What Uracil-DNA Glycosylase Asks of a Nanobody

The target is a bacterial type-4 uracil-DNA glycosylase, and the binder is a nanobody; residues in both are numbered sequentially along the chains shown.

Target sequence: MQPVVVPPGADLPALSAAAADCRGCDLAELPGTRTVFGAGPARTWLVVVGEQPGDVEDRRGQPFVGPAGKLLDRALGEAGLDRAELYATNAVKHFGYRTGNGPRRIHQTPQARHITACRPWLAAELNVIRPSLVVVLGATAGASLLGPSFRVTRMRGRLLPGPPGSNAQLLATLHPSAVLRADPASRDEVYGGFVADLRIAAAARPAPVGGERGSPPA
Starting nanobody: QVKLQESGGGLVQPGESLTLSCAVSVRSIDGLFMGWYRQAPGKQREMVASIFLVGLTYYLDSVKGRFTVSRDNTKNTVKLQMNSLKPEDTAIYYCNAARIEDEDFYDYWGQGTQVTVSS

Backbone model:
Amino acid sequence: MQPVVVPPGADLPALSAAAADCRGCDLAELPGTRTVFGAGPARTWLVVVGEQPGDVEDRRGQPFVGPAGKLLDRALGEAGLDRAELYATNAVKHFGYRTGNGPRRIHQTPQARHITACRPWLAAELNVIRPSLVVVLGATAGASLLGPSFRVTRMRGRLLPGPPGSNAQLLATLHPSAVLRADPASRDEVYGGFVADLRIAAAARPAPVGGERGSPPA
Amino acid sequence: QVKLQESGGGLVQPGESLTLSCAVSVRSIDGLFMGWYRQAPGKQREMVASIFLVGLTYYLDSVKGRFTVSRDNTKNTVKLQMNSLKPEDTAIYYCNAARIEDEDFYDYWGQGTQVTVSS
């Protein structure tokens, strides 16, 4: 394994290109995997951080395009947000899996070493974007950003302070895959709570800056 | 409990450099918001530089380009490289760590180290 080297001063396309060759953890050695970097506008107030790419994301090279991503898109829409206005990424950029007896790749939750090794890419994405809100989807994203004491069930559903000197805030909620796996009897309630958390994110949308309607043209 | 110990302060001439260091008594500084604050006599304490993760940094406008904050997660240290020092930078410099845990925000401070830039 080779230490991650983030190119200084790189924009998102340059970061994505550099990450494509990343051998910073053993997930890169799994057969048929690729780096799946974040996607979305570089100039945005909102970044959403998930766990890792799944099977569909790995095959397509795009984050949040599988079942969990589609549930996220639905919940965002109900909350008054649009995928097009945010940057979506994961704490870990490779699909971690095991095989059974068939061809299906079975998801495995990233280990602490994977989170640590991949964190420089997440830091680089946030440094380029400098959002005013980071939405943390589930335990892996929370461990990456807020450390091993993060507990989504205790910290979800409210705005948390971000780094001193920034306007950034954080919001924790469930990973959309946890909503998909919820017991059928409680799934509507779990989904409703997920949407409610995302409405808190939508309410944090910053007011337009420098664009007052009465302002003279430059 | 998080304990912070600053070092590296001193008396210097204008234009010179100092490096402040903050040793943090924890297993890991992962997830901590780390930063440097300063307080000159008769003034309010102000944030000078903060660092989140390895490379996500924020600076007071008057020190941008002259000061650099960095963190070493393997040594649990945070450093402030102060170049092109000016008499206006004279202050007690404090290391700060902050953590969000459960429903509470925890805020920890060092004892401070004096930086004096002679006029």

Every structure and every binding effect described here is a computed estimate, not a measurement, and would need experiments to confirm it.

Start with the second binding loop, CDR2, and take the starting design as the current lead. Does binding survive the replacement of leucine 56 to isoleucine intact? No, it is predicted to weaken by a wide margin, and the lead stays as it is. In the lead, Leu56 rests against the target's Leu126 and Asn127. No trustworthy placement emerges for Ile56, so its own contacts are unknown. The two side chains are equally greasy and equal in size, so the likeliest culprit is shape: isoleucine branches closer to the backbone.

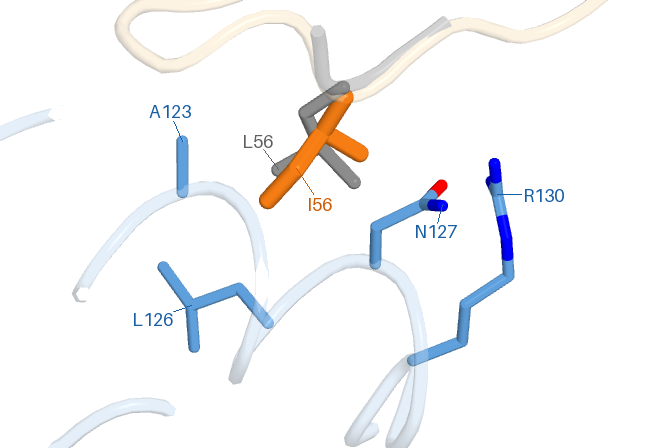
Leucine 56 to isoleucine, with the old side chain in gray, the new one in orange and target residues including Leu126 and Asn127 in blue; the mutant is laid onto the earlier design's pose. These views use one predicted model apiece and draw its polar contacts as dashes; only those that persist from model to model count as bonds in the text.

Now two CDR2 replacements together: phenylalanine 52 to tyrosine and tyrosine 58 to threonine. Pick the right word for this mutant's binding: stronger or weaker? Weaker, by a large predicted margin, so neither is kept. Phe52 sits against the target's Leu145 and Pro163, while Tyr58 covers Arg130, Pro163, Gly165 and Ser166. The model gives no dependable position for either newcomer. Threonine has no ring, which may leave much of that second patch uncovered, but this pair alone cannot say which replacement does the harm.

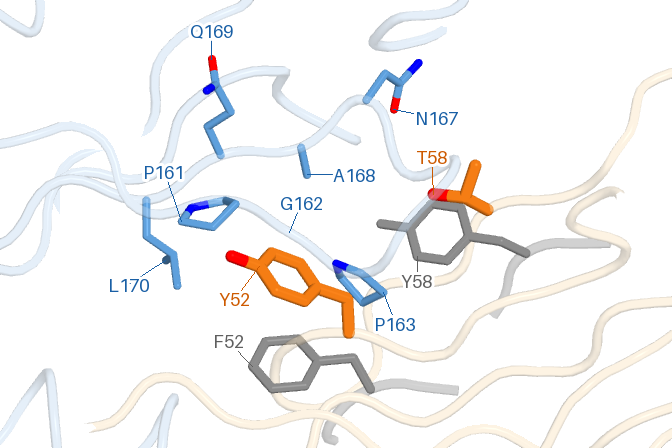
Phenylalanine 52 to tyrosine and tyrosine 58 to threonine, drawn with target residues including Gly162, Pro163 and Leu170.

Stay in CDR2, and combine leucine 56 to isoleucine with tyrosine 58 to phenylalanine. In which direction does the pair push binding? Downward, and far, according to the prediction; the current lead is unchanged. Leu56 again gives up its place beside the target's Leu126 and Asn127, and Tyr58 its place over Arg130, Pro163, Gly165 and Ser166, with no reliable pose to show what replaces them. Isoleucine 56 is already expected to be very costly by itself, so it may account for the whole loss. What phenylalanine does at 58, where it removes only a hydroxyl, remains open.

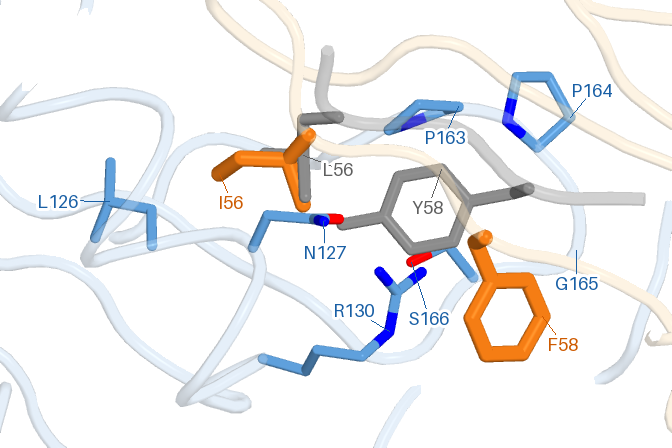
Leucine 56 to isoleucine and tyrosine 58 to phenylalanine, drawn with target residues including Leu126, Arg130, Pro163 and Ser166.

Next, one replacement in CDR2 and one in CDR3: serine 50 to arginine and phenylalanine 105 to tyrosine. Does this mutant reduce the binder's affinity for the target? Yes, the computed drop is large, and the lead keeps both original residues. Ser50 is small, touches the target's Pro164 and hydrogen-bonds through its side chain to that residue's backbone. Phe105 rests on the target's Pro161. Neither new side chain can be placed with confidence. Arginine is much longer than serine and carries a charge, so it may not fit where serine does, though the two changes are never separated.

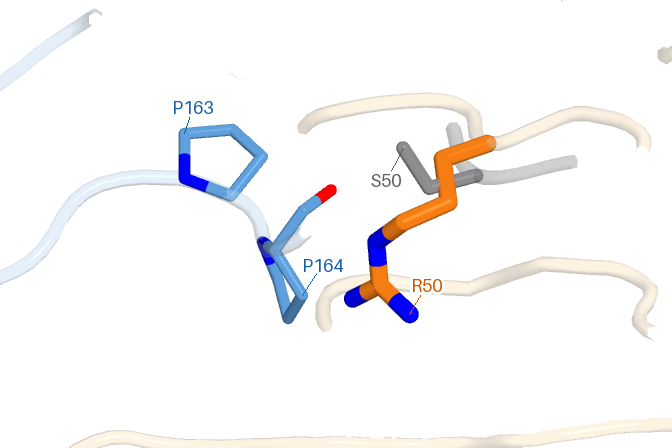
Serine 50 to arginine, drawn with the target's Pro163 and Pro164.

Take phenylalanine 52 to tyrosine again, this time by itself. Is it likely to make the binder stickier toward the target? No, it is likely much less sticky, and phenylalanine stays. This is a useful comparison, because it shows that the tyrosine at 52 is predicted to do serious harm without any help from position 58. The original ring lies against the target's Leu145 and Pro163, both apolar. Tyrosine adds one hydroxyl, and a polar group in greasy surroundings is a plausible cost, although the new ring's position is too uncertain to check.

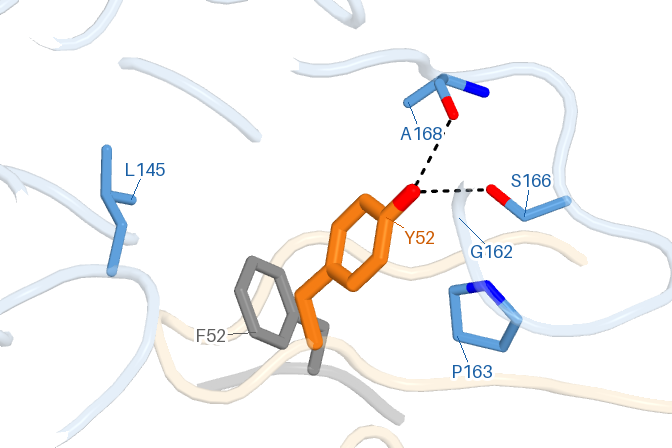
Phenylalanine 52 to tyrosine, drawn with target residues including Leu145, Gly162 and Pro163.

Move to CDR3. Does binding survive glutamate 103 to proline intact? No, it is expected to weaken greatly, so glutamate remains in the lead. Glu103 lies beside the target's Arg158, a pairing of opposite charges, and no believable pose shows where Pro103 would go. Proline removes the charge, but it also stiffens the backbone. That stiffness, in a loop whose shape matters, is a reasonable suspect.

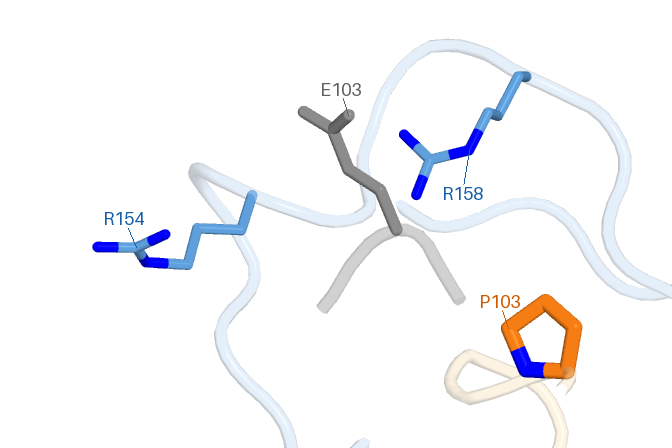
Glutamate 103 to proline, laid onto the earlier design's pose, with the target's Arg154 and Arg158.

What if two CDR2 positions both receive the largest natural side chain, with leucine 53 to tryptophan and tyrosine 58 to tryptophan? Pick the right word for the binding: stronger or weaker? Weaker, and the predicted fall is large; the lead is untouched. Leu53 nestles against the target's Arg119, Ala123 and Leu145, and Tyr58 against Arg130, Pro163, Gly165 and Ser166. The mutant's contacts cannot be read with any confidence. Too much bulk is a fair guess, but the blame cannot yet be divided between the two.

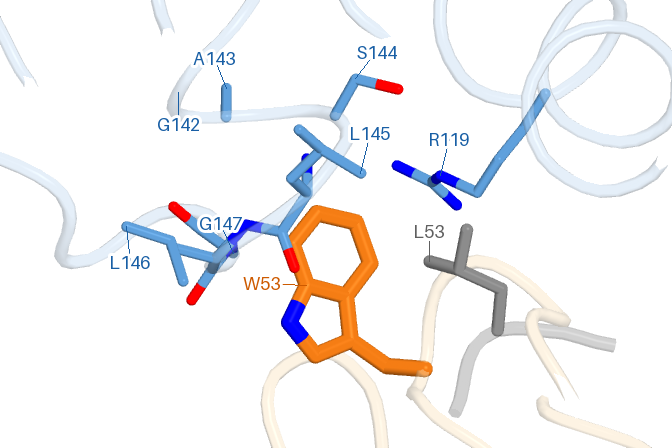
Leucine 53 to tryptophan, drawn with target residues including Arg119, Leu145 and Leu146.

In CDR1 sits a residue with no side chain at all. In which direction does glycine 31 to arginine push binding? Downward, a long way, by the computed estimate, and glycine is retained. Gly31 only grazes the target's Leu145, Leu146 and Gly147. Arginine would bring a long, charged side chain to that close approach, and the model cannot settle on a place for it. Lack of room is the simplest inference.

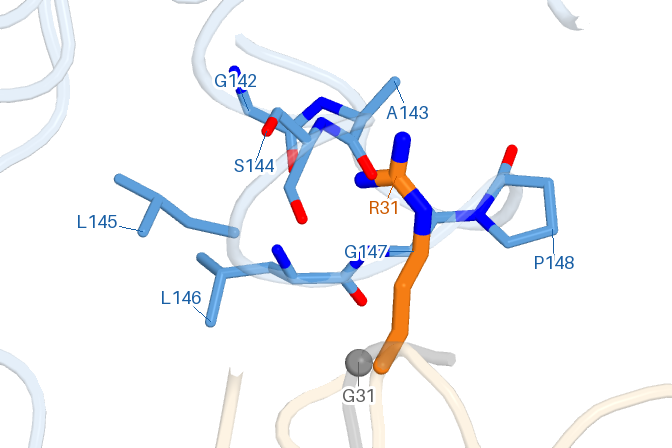
Glycine 31 to arginine, laid onto the earlier design's pose, with target residues including Leu145, Leu146 and Gly147.

Consider aspartate 30 to threonine in CDR1 together with leucine 56 to glutamine in CDR2. Does this mutant reduce the binder's affinity for the target? Yes, it is predicted to bind plainly worse, and both original residues stay. Asp30 forms a salt bridge with the target's Arg119, and Leu56 sits against Leu126 and Asn127. Nothing certain can be said about the new contacts. Threonine has no charge, so it cannot keep the salt bridge, which probably contributes; glutamine's share is unknown.

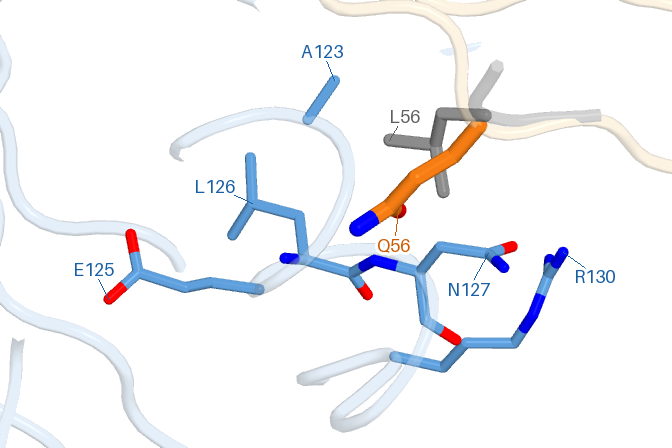
Leucine 56 to glutamine, laid onto the earlier design's pose, with target residues including Leu126, Asn127 and Arg130.

Return to 56 and 58 with leucine 56 to threonine and tyrosine 58 to phenylalanine. Is the mutant likely to be stickier toward the target? No, likely far less sticky, so the lead does not move. The same two patches are disturbed: the target's Leu126 and Asn127 under Leu56, and Arg130, Pro163, Gly165 and Ser166 under Tyr58. Again no secure pose is available. Threonine is smaller and more polar than leucine, a poor match for a leucine neighbor, but phenylalanine 58 comes along too and is not cleared.

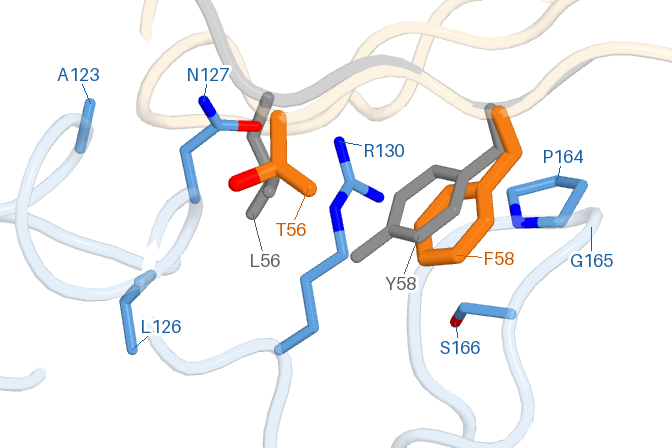
Leucine 56 to threonine and tyrosine 58 to phenylalanine, laid onto the earlier design's pose, with target residues including Leu126, Arg130 and Ser166.

Back in CDR3, put two tryptophans side by side: aspartate 102 to tryptophan and glutamate 103 to tryptophan. Does binding survive intact? No, it is predicted to weaken severely, and the acidic pair stays. Asp102 lies against the target's Arg154 and makes a backbone hydrogen bond to Arg158, which Glu103 also contacts. Where the tryptophans would settle is unclear. Two such large neighbors may simply crowd the loop, but which one matters more cannot be told.

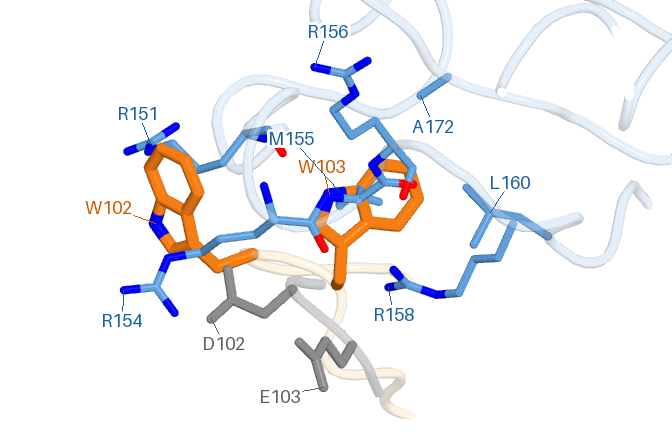
Aspartate 102 to tryptophan and glutamate 103 to tryptophan, laid onto the earlier design's pose, with target residues including Arg154, Met155 and Arg158.

Look at the beginning of CDR3, at a residue that has no steady contact with the target. Pick the right word for the alanine 98 to lysine mutant's binding: stronger or weaker? Stronger, by a large predicted margin, and Lys98 enters the current lead. Where Ala98 touched nothing consistently, Lys98 now reaches the target's Pro164. Elsewhere, Tyr58 loses its contact with Arg130. The gain plausibly comes from lysine's length, since its carbon chain can lie against a proline while a short alanine falls short.

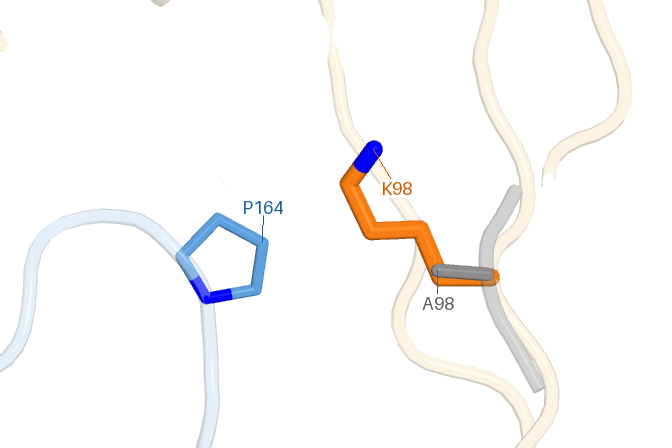
Alanine 98 to lysine, drawn with the target's Pro164.

With Lys98 in place, change CDR1 and CDR3 together: phenylalanine 33 to tyrosine and aspartate 102 to phenylalanine. In which direction does this push binding? Upward, plainly, in the prediction, and both join the lead. Phe33 already met the target's Leu146, Gly162, Pro163 and Pro164. Tyr33 keeps all four, adds Pro161 and hydrogen-bonds through its side chain to that residue's backbone. Phe102 keeps Arg154 and the backbone hydrogen bond to Arg158, and adds Arg151 and Met155. Tyr58 also regains Arg130. The new hydroxyl's hydrogen bond may well help, but the two replacements arrive together and share the credit.

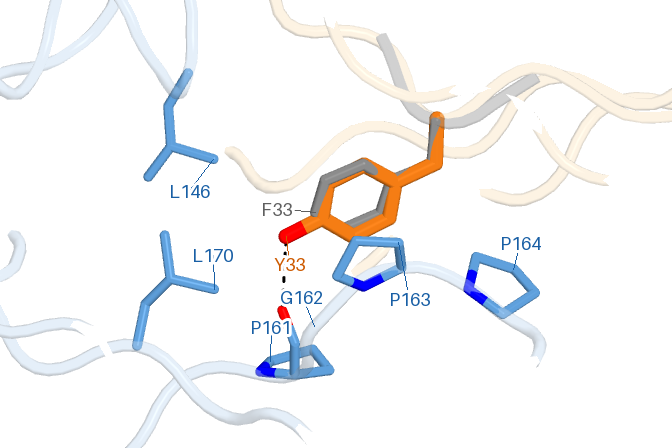
Phenylalanine 33 to tyrosine, drawn with target residues including Leu146, Pro161, Pro163 and Pro164.

On this new lead, try leucine 53 to tryptophan alone. Does it reduce the binder's affinity for the target? Yes, and the computed reduction is large, so leucine stays for now. Yet look at the contacts. Trp53 keeps the target's Arg119, Ala123 and Leu145, adds Leu126, and gains a side-chain hydrogen bond to the backbone of Leu145. On the other side, Tyr58 loses Arg130 and Phe102 loses Met155. The local contacts do not explain so large a fall; perhaps tryptophan's bulk disturbs the fit elsewhere.

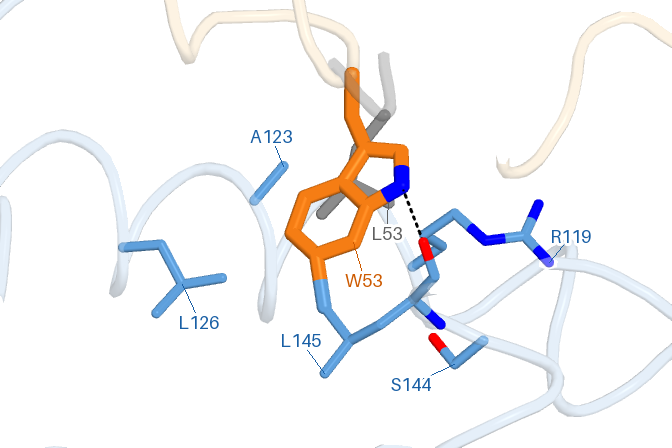
Leucine 53 to tryptophan, drawn with target residues including Arg119, Leu126 and Leu145.

Pair glycine 31 to asparagine in CDR1 with tyrosine 58 to threonine in CDR2. Is this mutant likely to be stickier toward the target? No, likely much less sticky, and neither replacement is kept. Asn31 does gain something: a side-chain hydrogen bond to the backbone of the target's Ser144, plus contact with Leu146 and Gly147. Thr58, however, holds only Gly165 and Ser166, losing Arg130 and Pro163. Tyr33, Ile100 and Phe102 each lose a contact as well. The missing ring at 58 is a plausible part of the cost, though the pair is not separated.

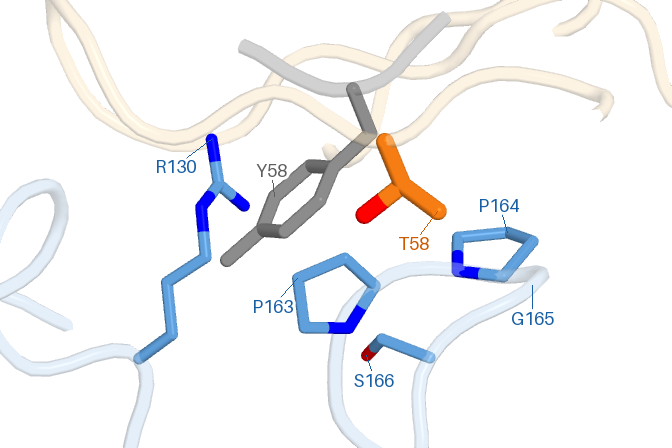
Tyrosine 58 to threonine, drawn with target residues including Arg130, Pro163 and Ser166.

Tyrosine 33 is now in the lead; what about a larger ring? Does binding survive tyrosine 33 to tryptophan intact? No, it is predicted to weaken plainly, and tyrosine remains. Tyr33 hydrogen-bonds to the backbone of the target's Pro161 and also rests against that residue. Trp33 gives up both, hydrogen-bonding instead to the backbone of Leu145, while keeping Leu146, Gly162, Pro163 and Pro164. Nearby, Ile100 trades Leu160 and Pro161 for Leu146 and Ser149. One hydrogen bond replaces another, so the bond count is no explanation; the larger ring may shift the neighboring loop unfavorably.

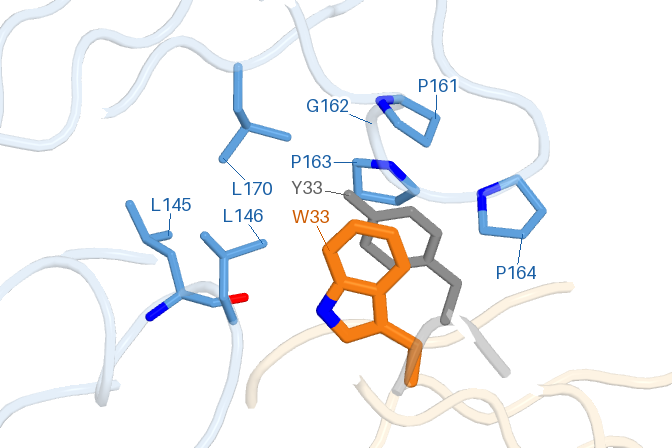
Tyrosine 33 to tryptophan, drawn with target residues including Leu145, Leu146, Pro161 and Pro163.

Combine leucine 53 to proline in CDR2 with glutamate 103 to phenylalanine in CDR3. Pick the right word for the binding: stronger or weaker? Stronger, by a plain predicted step, and both enter the lead. Pro53 gives up the target's Arg119, Ala123 and Leu145 and touches Leu146 instead. Glu103 had only glancing contact with Arg154 and Arg158 in the previous lead; Phe103 meets Met155, Arg158 and Leu160. Phe52 gains Leu146 and Gly162, while Tyr33 loses Gly162 and Pro163. An aromatic ring suits Met155 and Leu160 better than a charge does, a likely source of gain, but proline's part is not isolated.

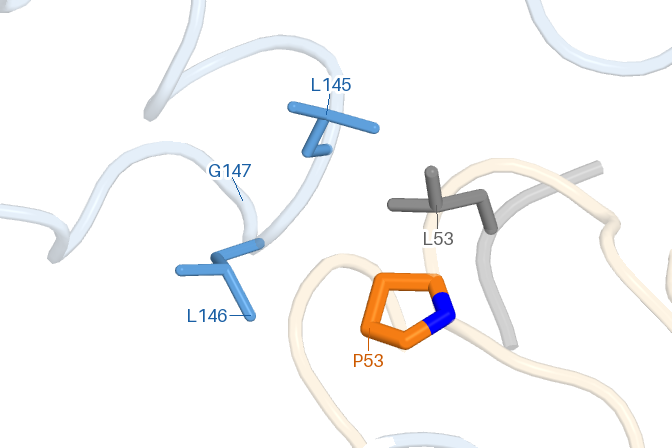
Leucine 53 to proline, with the old binder laid onto the new pose and the target's Leu145, Leu146 and Gly147.

Finally, place a negative charge at a familiar position. In which direction does tyrosine 58 to glutamate push binding? Downward, by a large predicted margin, so tyrosine stays. In this lead, Tyr58 rests against the target's Pro163 and Ser166. Glu58 has no pose worth trusting. It offers a charged chain in place of an aromatic ring, and a proline is a poor partner for a charge, which fits the loss.

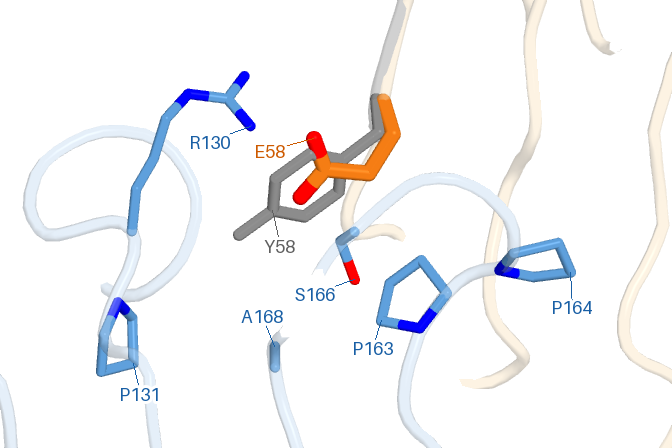
Tyrosine 58 to glutamate, laid onto the earlier design's pose, with target residues including Arg130, Pro163 and Ser166.

The best design overall is therefore the lead carrying Tyr33, Pro53, Lys98, Phe102 and Phe103, predicted to bind far better than the starting nanobody.

Final design: QVKLQESGGGLVQPGESLTLSCAVSVRSIDGLYMGWYRQAPGKQREMVASIFPVGLTYYLDSVKGRFTVSRDNTKNTVKLQMNSLKPEDTAIYYCNAKRIEFFDFYDYWGQGTQVTVSS

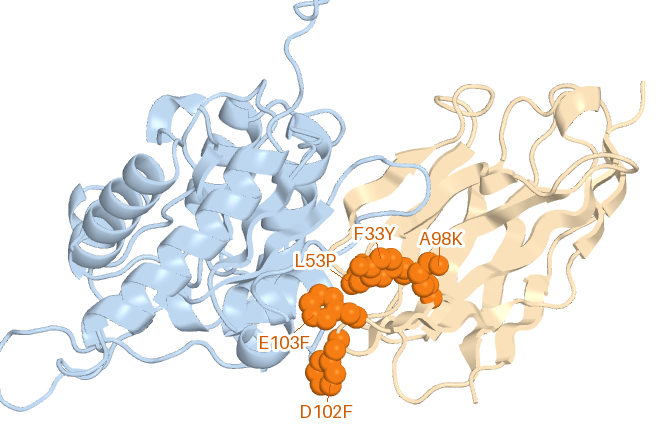
The whole final complex, with the target in pale blue, the binder in pale orange and the side chains that differ from the start as orange spheres.

So what does this target want from a binder? The predictions favor a mostly greasy, aromatic surface with a few well-placed polar contacts. In CDR1, they favor aspartate at 30, facing the target's Arg119, and tyrosine at 33, near Pro161; tryptophan at 33 is expected to be worse. Glycine at 31 looks best left alone: arginine is predicted to be very costly, and asparagine fares badly in company with another change.

In CDR2, the predictions favor phenylalanine at 52, without tyrosine's hydroxyl, and leucine at 56, where even isoleucine is expected to cost a great deal. Small Ser50 suits Pro164, though arginine there was tried only alongside another change. Tyrosine is favored at 58: glutamate fails alone, while threonine, phenylalanine and tryptophan fail only in combinations. At 53, tryptophan is best avoided, and proline is acceptable in the winning combination. Backbone hydrogen bonds from Val54, Gly55 and Thr57 to the target's Leu145, Asn127 and Arg130 also help define this loop's modelled position.

In CDR3, lysine at 98 has the clearest support, having been tested alone, although its contact with Pro164 is not among the main ones in the final model. Phenylalanines at 102 and 103 suit the surface around Arg154, Met155, Arg158 and Leu160, but each arrived with a partner. Avoid proline at 103 and paired tryptophans at 102 and 103. The broad lesson is to match greasy with greasy, keep the aspartate opposite its arginine, and not assume that a bigger side chain, or an extra contact, means better predicted binding.